Mutating an antibody Fv against an HTH cro/C1-type domain-containing protein

The target was an HTH cro/C1-type domain-containing protein from Actinomycetes, possibly one domain of it: MVLRGRPLDHRGVPKIALTAQWAAAEVGRRARARRELLDLSQEDASYLAGVSTTWWSAFERGMRTRAELPQLLGAAHALGMDSGELLKGLLPDTVREPAQVHQTRPRPRR

The starting Fv, numbered sequentially along each of VH and VL: VH: QVQLQQSGAELVKPGASVKLSCTPSGFTISKRVIQWVKQRPEQGLEWIGRILVFLGLTKYDPKFQGKATITADTSSNTAYLQLSSLTSEDTAVYYCASGGDYGYDVNLMAYWGQGTTVTVSS VL: DIEMTQSPSSLGVSVGEKVTMSCKSSQNLYNSVLGINRLAWYQQKPGQSPKLLIYWASTRASGVPDRFTGTGSGTDFTLTISSVKAEDLAVYYCQQHMGGTATFGAGTKLELK

Predicted complex (target, then binder):
């Protein structure tokens, strides 16, 4: 189903692709600022993270919306950050649109 | 309260080595930049070098290459400065310093140890 | 290497006077990605460890009184004390932290006349 404006599921929740784009941009911004603070080159950071420099450059630009767990852990390592700090505040409910204010909160699973 | 506790004063002979320690309370060093600064009697501050503890990466002022060795042990939450081949020029107070947690203040010297006096006498 | 030049080397003042001291860097300290000048000021009172006063050229550290103001950009920086108090008698050091290194200036000693 295609609604004008935004791709939503049946409950009005934004699809994960839009959330991933916003989160990747924020993570990339954090990574660039931290790398510059530590005076590391992109080459140094990519080497320490176990990724290519091309990958790292795209990561900083928010283009890595489907980064794998080892890549994110490697990036956090290279930046001297806990991986939780790199992702802080990027839970789905913090990136959802105003419509998600009317959605039920996640419930404990049984 | 954040404090950097440094080891006690050292009286050593020329040609010896000494290893100074710096142990924070109130935070862990594992994600910090720890820096060392020298101050000879009645003189200014000289930056020795620093360690990015999380990577084990060191950088030194060229004047201290071969003189100073900076290490850290995350299991004891302690950073170290080793000085080798001591001479009278090494007689000074040695400070350790650290920045804050994350963000833009990690490379600043926001917290300072009390200093360790090293006296090199013949 | 980045050289840091402070002037004057010492400065005699009376309580309540406005004081200005200079710090010049041999290289531009502005980092455009971070949007900051990587320049800090430290105060060292007799017999004490240094204390951070100002970072990023103009931001006061926590607990630093409003009478301390850092200004400047690029290569030229100034620390101003708007109304000196007796407890401000100290040596003041500027410090660059570019490129993973640090360099201190030689210091400006603030003394009572």
């Amino acid at each position: 189903m295609v609604l004008r404006g935004r791709p939503l599921d049946h409950r009005g929740v934004p699809k994960i692709a839009l959330t991933a784009q916003w989160a990747a941009a924020e993570v990339g911004r954090r990574a660039r600022a931290r790398r510059e603070l530590l005076d590391l080159s992109q080459e140094d950071a990519s080497y320490l993270a176990g990724v290519s420099t091309t990958w790292w450059s795209a990561f900083e630009r928010g283009m890595r919306t489907r980064a794998e767990l080892p890549q994110l852990l490697g990036a956090a390592h290279a930046l001297g950050m806990d991986s939780g700090e790199l992702l802080k505040g990027l839970l789905p409910d913090t990136v959802r649109e105003p419509a998600q204010v009317h959605q039920t909160r996640p419930r404990p699973r049984r | 309260q954040v404090q950097l506790q440094q080891s006690g004063a050292e009286l050593v002979k020329p040609g010896a080595s000494v290893k100074l320690s710096c142990t924070p309370s109130g935070f862990t060093i594992s994600k910090r930049v720890i820096q060392w600064v020298k101050q000879r009697p009645e003189q200014g501050l000289e930056w020795i070098g620093r360690i990015l503890v999380f990577l084990g990466l060191t950088k030194y002022d060229p004047k201290f290459q071969g003189k100073a060795t900076i290490t850290a042990d995350t299991s004891s939450n302690t950073a170290y400065l080793q000085l080798s081949s001591l001479t009278s020029e090494d007689t000074a107070v040695y400070y350790c310093a650290s920045g804050g947690d994350y963000g833009y203040d990690v490379n600043l010297m926001a917290y300072w140890g009390q200093g360790t006096t090293v006296t090199v006498s013949s | 290497d980045i050289e840091m030049t402070q002037s004057p080397s010492s400065l005699g003042v009376s309580v309540g006077e406005k004081v200005t001291m200079s710090c010049k860097s041999s290289q531009n300290l502005y980092n455009s990605v971070l949007g900051i000048n990587r320049l800090a000021w430290y105060q060292q009172k007799p017999g004490q460890s240094p204390k951070l006063l100002i970072y990023w050229a103009s931001t006061r550290a926590s607990g630093v009184p409003d009478r301390f103001t850092g200004t400047g950009s690029g290569t030229d920086f100034t620390l101003t004390i708007s109304s000196v108090k007796a407890e401000d008698l100290a040596v003041y050091y500027c410090q660059q932290h570019m490129g993973g290194t640090a360099t201190f200036g030689a210091g400006t000693k603030l003394e009572l006349k």

Nothing was measured in the laboratory; every structure and every effect described here was a computational prediction.

Candidate 1 combined VH L57W with VL N31S, and predicted affinity stayed about the same. In CDR-H2, the tryptophan packed against target D44 and L48, where the leucine had made no lasting contact. In CDR-L1, the shorter serine lost the asparagine's hydrogen bond to target E36. The gain and loss may have offset each other, and the starting design remained the baseline.

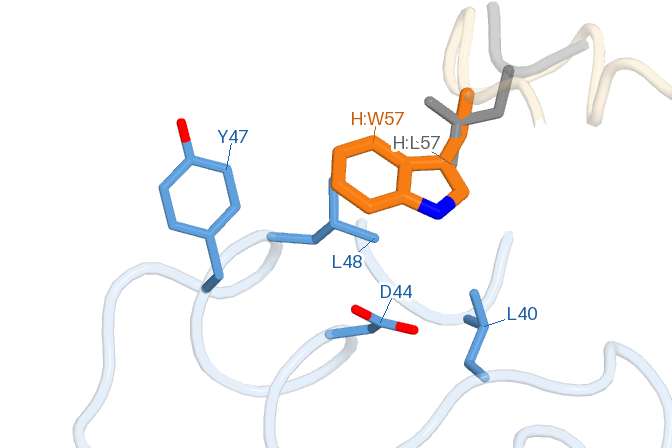
VH L57W near target L40, D44, Y47 and L48, with the old side chain gray, the new one orange and target residues blue. These views use one predicted model apiece and draw its polar contacts as dashes; the description keeps to bonds found in a majority of the models.

Candidate 2 carried VH V106I and VL H97Q, which together were expected to enhance affinity. The CDR-H3 valine had rested against target R34 and L37, and isoleucine, one carbon larger, also reached L38. VL residue 97 only grazed target D39 in either form. Fuller hydrophobic packing was the likelier explanation, although the mutations were not separated. Both entered the baseline.

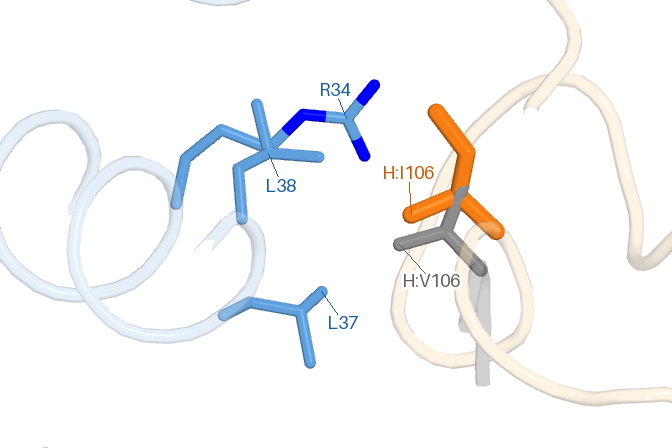
VH V106I beside target R34, L37 and L38.

With VH I106D, VL V33A and VL G99A, candidate 3 saw predicted affinity fall. The aspartate formed a salt bridge with target R34 but gave up the packing on L37 and L38. VL A33 still touched target R32 but no longer E36, and VL A99 lost the glycine's backbone hydrogen bond to target D39. The new ion pair apparently could not repay these losses, and the baseline was kept.

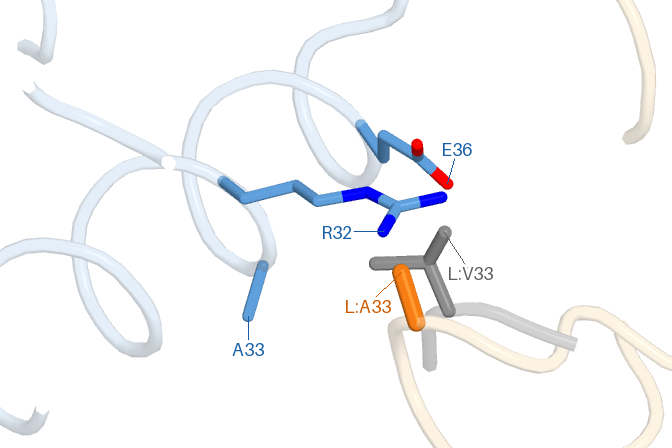
VL V33A beside target R32, A33 and E36.

Candidate 4, VH R50K alone, was predicted to be harmless. The CDR-H2 arginine had only brushed target L38, and the lysine brushed L38 and D39 without bonding to either. Nearby, VH K59 gained a salt bridge with target D44, while VH N107 and VL R38 lost their hydrogen bonds to the backbone of target L37. With no net benefit, the mutation was set aside.

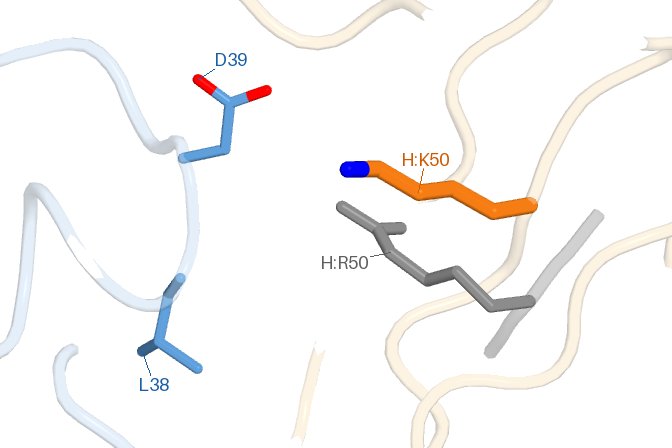
VH R50K near target L38 and D39.

Candidate 5 introduced VH L55M, Y102W and I106Y, a set computed to be unfavorable. The methionine kept target L48 and reached L40 but left H77 and A78. The tryptophan kept target E85 but lost M81, and the tyrosine touched only L38 of the patch that isoleucine had covered. The larger aromatic rings thus made less contact, perhaps because they fitted poorly. The baseline did not change.

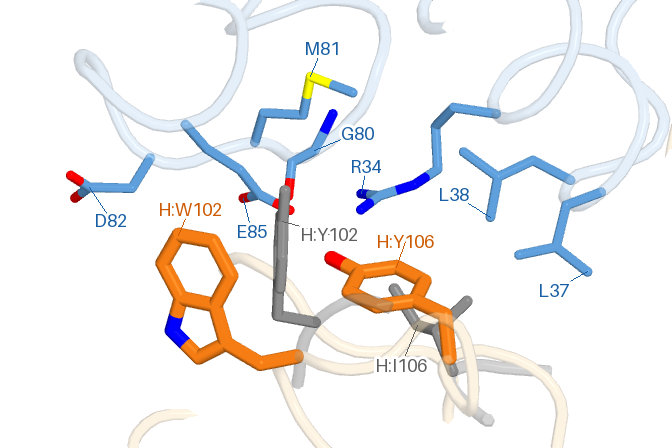
VH Y102W and I106Y with target R34, L37, L38, M81 and E85.

Candidate 6 joined VL R38H to the reversions VH I106V and VL Q97H, and was predicted to destabilize the complex. In CDR-L1, the arginine had formed a salt bridge with target D39 and hydrogen bonds to the backbone of E36 and L37. Histidine, shorter and mostly uncharged, kept only the packing on L37. VH V106 lost target L37, and VL H97 made no lasting contact. The missing polar network probably mattered, but the reversions could also have contributed. None was adopted.

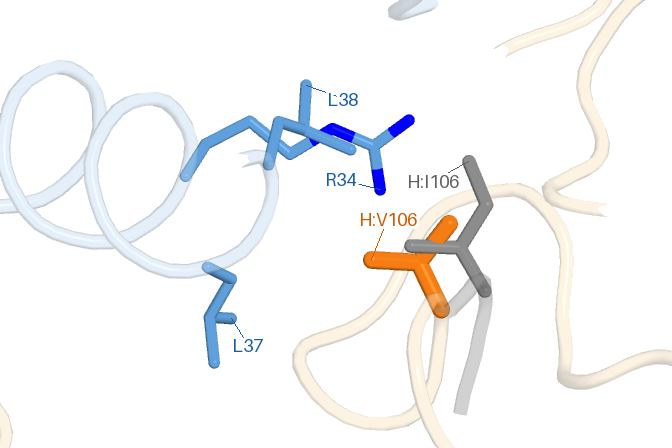
VH I106V beside target R34, L37 and L38.

In candidate 7, the single mutation VH L55N raised predicted affinity. The CDR-H2 leucine had packed on target L48, H77 and A78. Asparagine kept L48 and hydrogen-bonded to the backbone of A78, near the end of a helix, where carbonyl groups often lack partners. Its neighbors also gained packing: VH L52 on target L40, VH F54 on L79 and VH L57 on D44. The small amide seemed to seat the whole loop better, and this became the baseline.

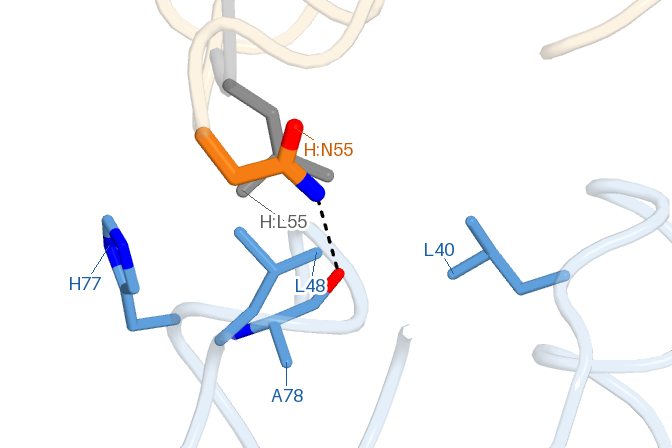
VH L55N among target L40, L48, H77 and A78.

Candidate 8 carried VL R38K, T59I and A102K, and the combination was predicted to be helpful. VL K38 preserved the salt bridge with target D39 and the hydrogen bond to the E36 backbone, but lost the arginine's contacts with L37. VL residue 59 stayed clear of the target, and VL K102 merely approached D39. Extra positive charge near that aspartate may have helped, though the contacts did not clearly explain the gain. All three were carried forward.

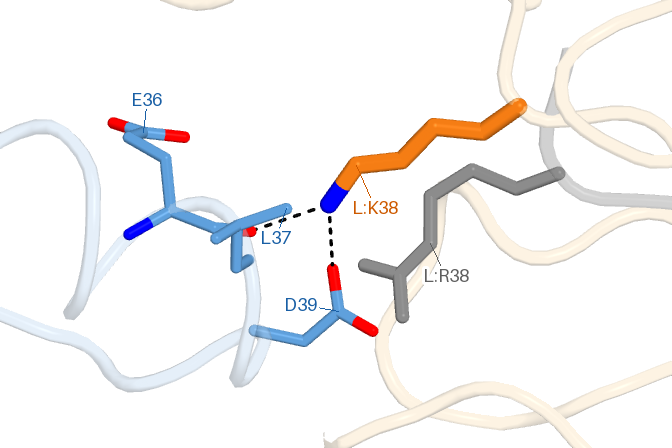
VL R38K beside target E36, L37 and D39.

Candidate 9 paired VH Y104E with VL K102R and left predicted affinity essentially unchanged. The CDR-H3 tyrosine had packed on target P108, whereas the glutamate only skimmed L37. The CDR-L3 arginine formed a salt bridge with target D39, which the lysine had not. Either the changes canceled or neither mattered much, and the baseline stood.

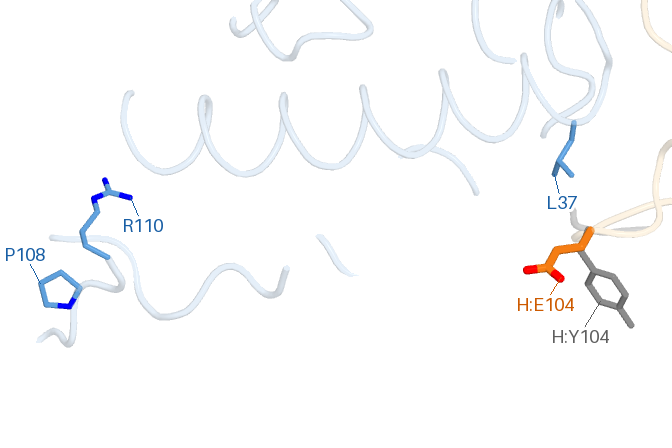
VH Y104E with target L37, P108 and R110.

VH R50V, VL V33T and VL S62T, in candidate 10, were together computed to be neutral. VH residue 50 and VL residue 62 each lost only marginal contacts. VL T33, shaped much like valine, kept the packing on target R32 and E36 and added a hydrogen bond to R32. VH K59 gained bonds to target D44 and the D39 backbone, while VH L57 left D44. These exchanges brought no predicted advantage and were not retained.

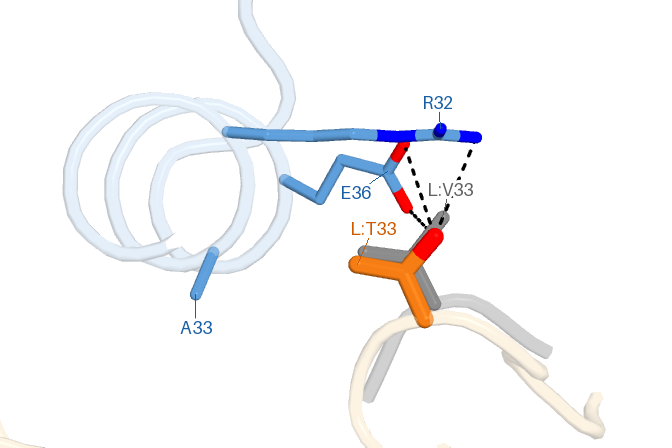
VL V33T beside target R32, A33 and E36.

Candidate 11, VL K38Y alone, was expected to reduce affinity sharply. The tyrosine made neither the lysine's salt bridge with target D39 nor its hydrogen bond to the E36 backbone. VH N107 also lost its hydrogen bond to D39, and new CDR-H2 contacts with target L38 and D39 did not compensate. Because the mutation stood alone, it was the clearest evidence that this site favored a long, positively charged side chain. The baseline kept its lysine.

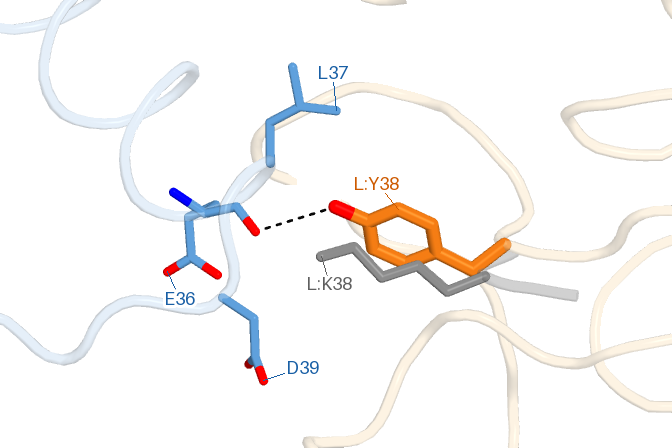
VL K38Y beside target E36, L37 and D39.

Candidate 12 combined VL N31R with VL K38H, and predicted affinity fell steeply. VL R31 engaged target E36 more extensively than asparagine had, through packing, a salt bridge and a hydrogen bond to its backbone. VL H38, however, lost the lysine's bonds to target E36 and D39, and the Fv shifted on the target. A new charge pair at position 31 apparently could not replace the one at 38, although the arginine's own effect was unknown. Both mutations were discarded.

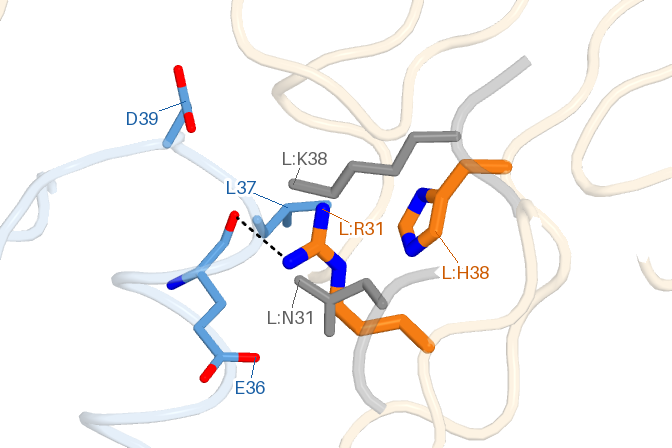
VL N31R and K38H with target E36, L37 and D39.

Candidate 13 brought together VH V33I, R50K and D105K, and was predicted to stabilize the complex. VH K50 formed a salt bridge with target D39 and a hydrogen bond to the L38 backbone, where the arginine had made only glancing contact. VH K59 also paired with target D44. VH residue 33 stayed marginal and residue 105 made no lasting contact, though its charge reversal may have suited this acidic patch. Since R50K alone had been neutral in candidate 4, any benefit from it seemed to depend on context. The trio joined the baseline.

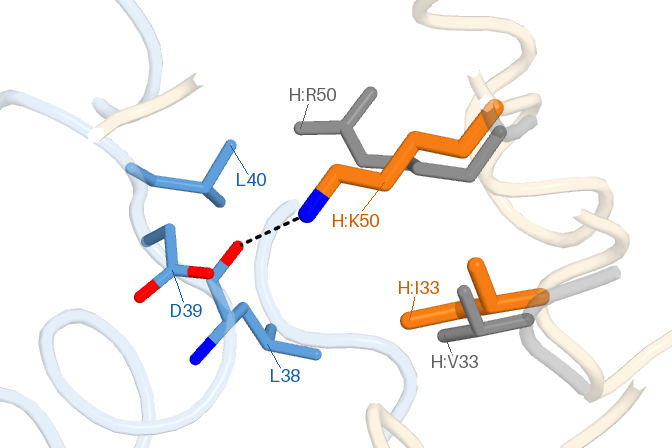
VH R50K and V33I near target L38, D39 and L40.

Candidate 14, with VH F54Y, VH G103Y and VL L34E, was computed to be strongly unfavorable. VH Y54 lost the packing on target L38 and hydrogen-bonded to the A78 backbone, while VH N55 lost its own bond there. VH Y103 kept its backbone hydrogen bond to target R34 and added packing on R34 and M81. VL E34 stayed on target L37 but lost A33 and E36, and brought negative charge toward an acidic surface. Competition for A78 and charge repulsion were both plausible causes. The baseline was retained.

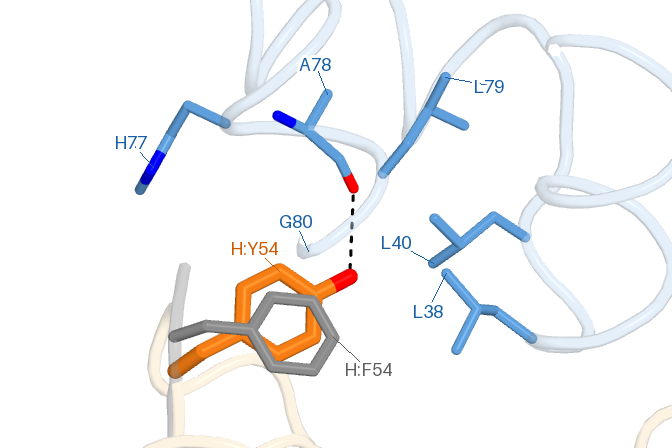
VH F54Y among target L38, A78, L79 and G80.

Candidate 15 carried VH N55Q, VL N31D and VL L34M, and was predicted to be very harmful. The glutamine kept the hydrogen bond to the target A78 backbone, but neighboring VH F54 lost L38 and L79, perhaps displaced by the longer side chain. VL D31 replaced a hydrogen bond to target E36 with a close approach of like charges, and VL M34 lost target A33 and E36. Any of these could have contributed, and none of the mutations was kept.

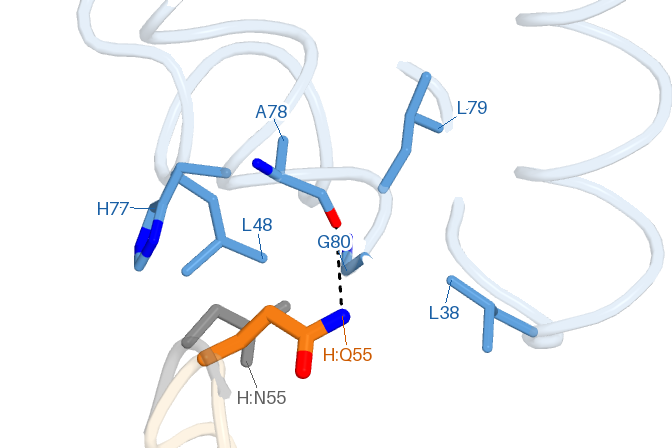
VH N55Q among target L38, L48, H77, A78 and L79.

The best design overall was candidate 13, with a confidently modeled interface and predicted affinity far above that of the starting Fv. It carried VH V33I, R50K, L55N, D105K and V106I, and VL R38K, T59I, H97Q and A102K.

Its sequence was: VH: QVQLQQSGAELVKPGASVKLSCTPSGFTISKRIIQWVKQRPEQGLEWIGKILVFNGLTKYDPKFQGKATITADTSSNTAYLQLSSLTSEDTAVYYCASGGDYGYKINLMAYWGQGTTVTVSS VL: DIEMTQSPSSLGVSVGEKVTMSCKSSQNLYNSVLGINKLAWYQQKPGQSPKLLIYWASIRASGVPDRFTGTGSGTDFTLTISSVKAEDLAVYYCQQQMGGTKTFGAGTKLELK

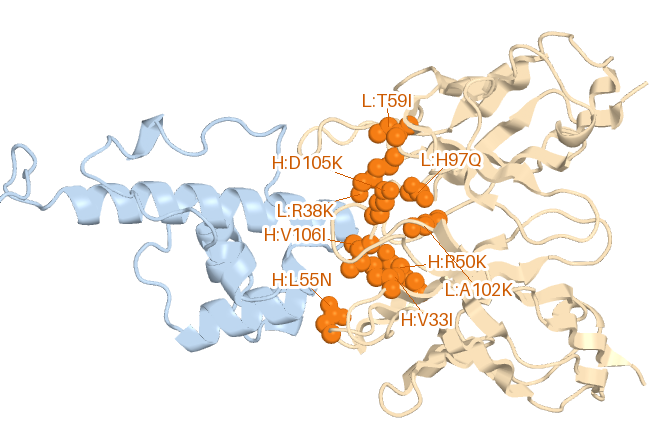
The final complex, with the target pale blue, the binder pale orange and side chains that differ from the start as orange spheres.

The predictions favored a binder centered on the target helix end and loop from R32 to L40. They asked most clearly for lysine or arginine at VL 38, bridging target D39 and the E36 backbone, and the best design added VH K50 and K59 against target D39 and D44. They also favored a small amide at VH 55 for the target A78 backbone. Hydrophobic contact came from isoleucine at VH 106 on target R34 and L38, phenylalanine at VH 54 on target L38, L79 and G80, and leucine at VL 34 on target A33, E36 and L37.

The predictions argued against tyrosine or histidine at VL 38. Less certainly, because the mutations came in groups, they disfavored acidic residues at VL 31 and 34, aspartate or tyrosine at VH 106, and longer side chains at VH 54 and 55. New salt bridges elsewhere did not raise predicted affinity in candidates that gave up these contacts.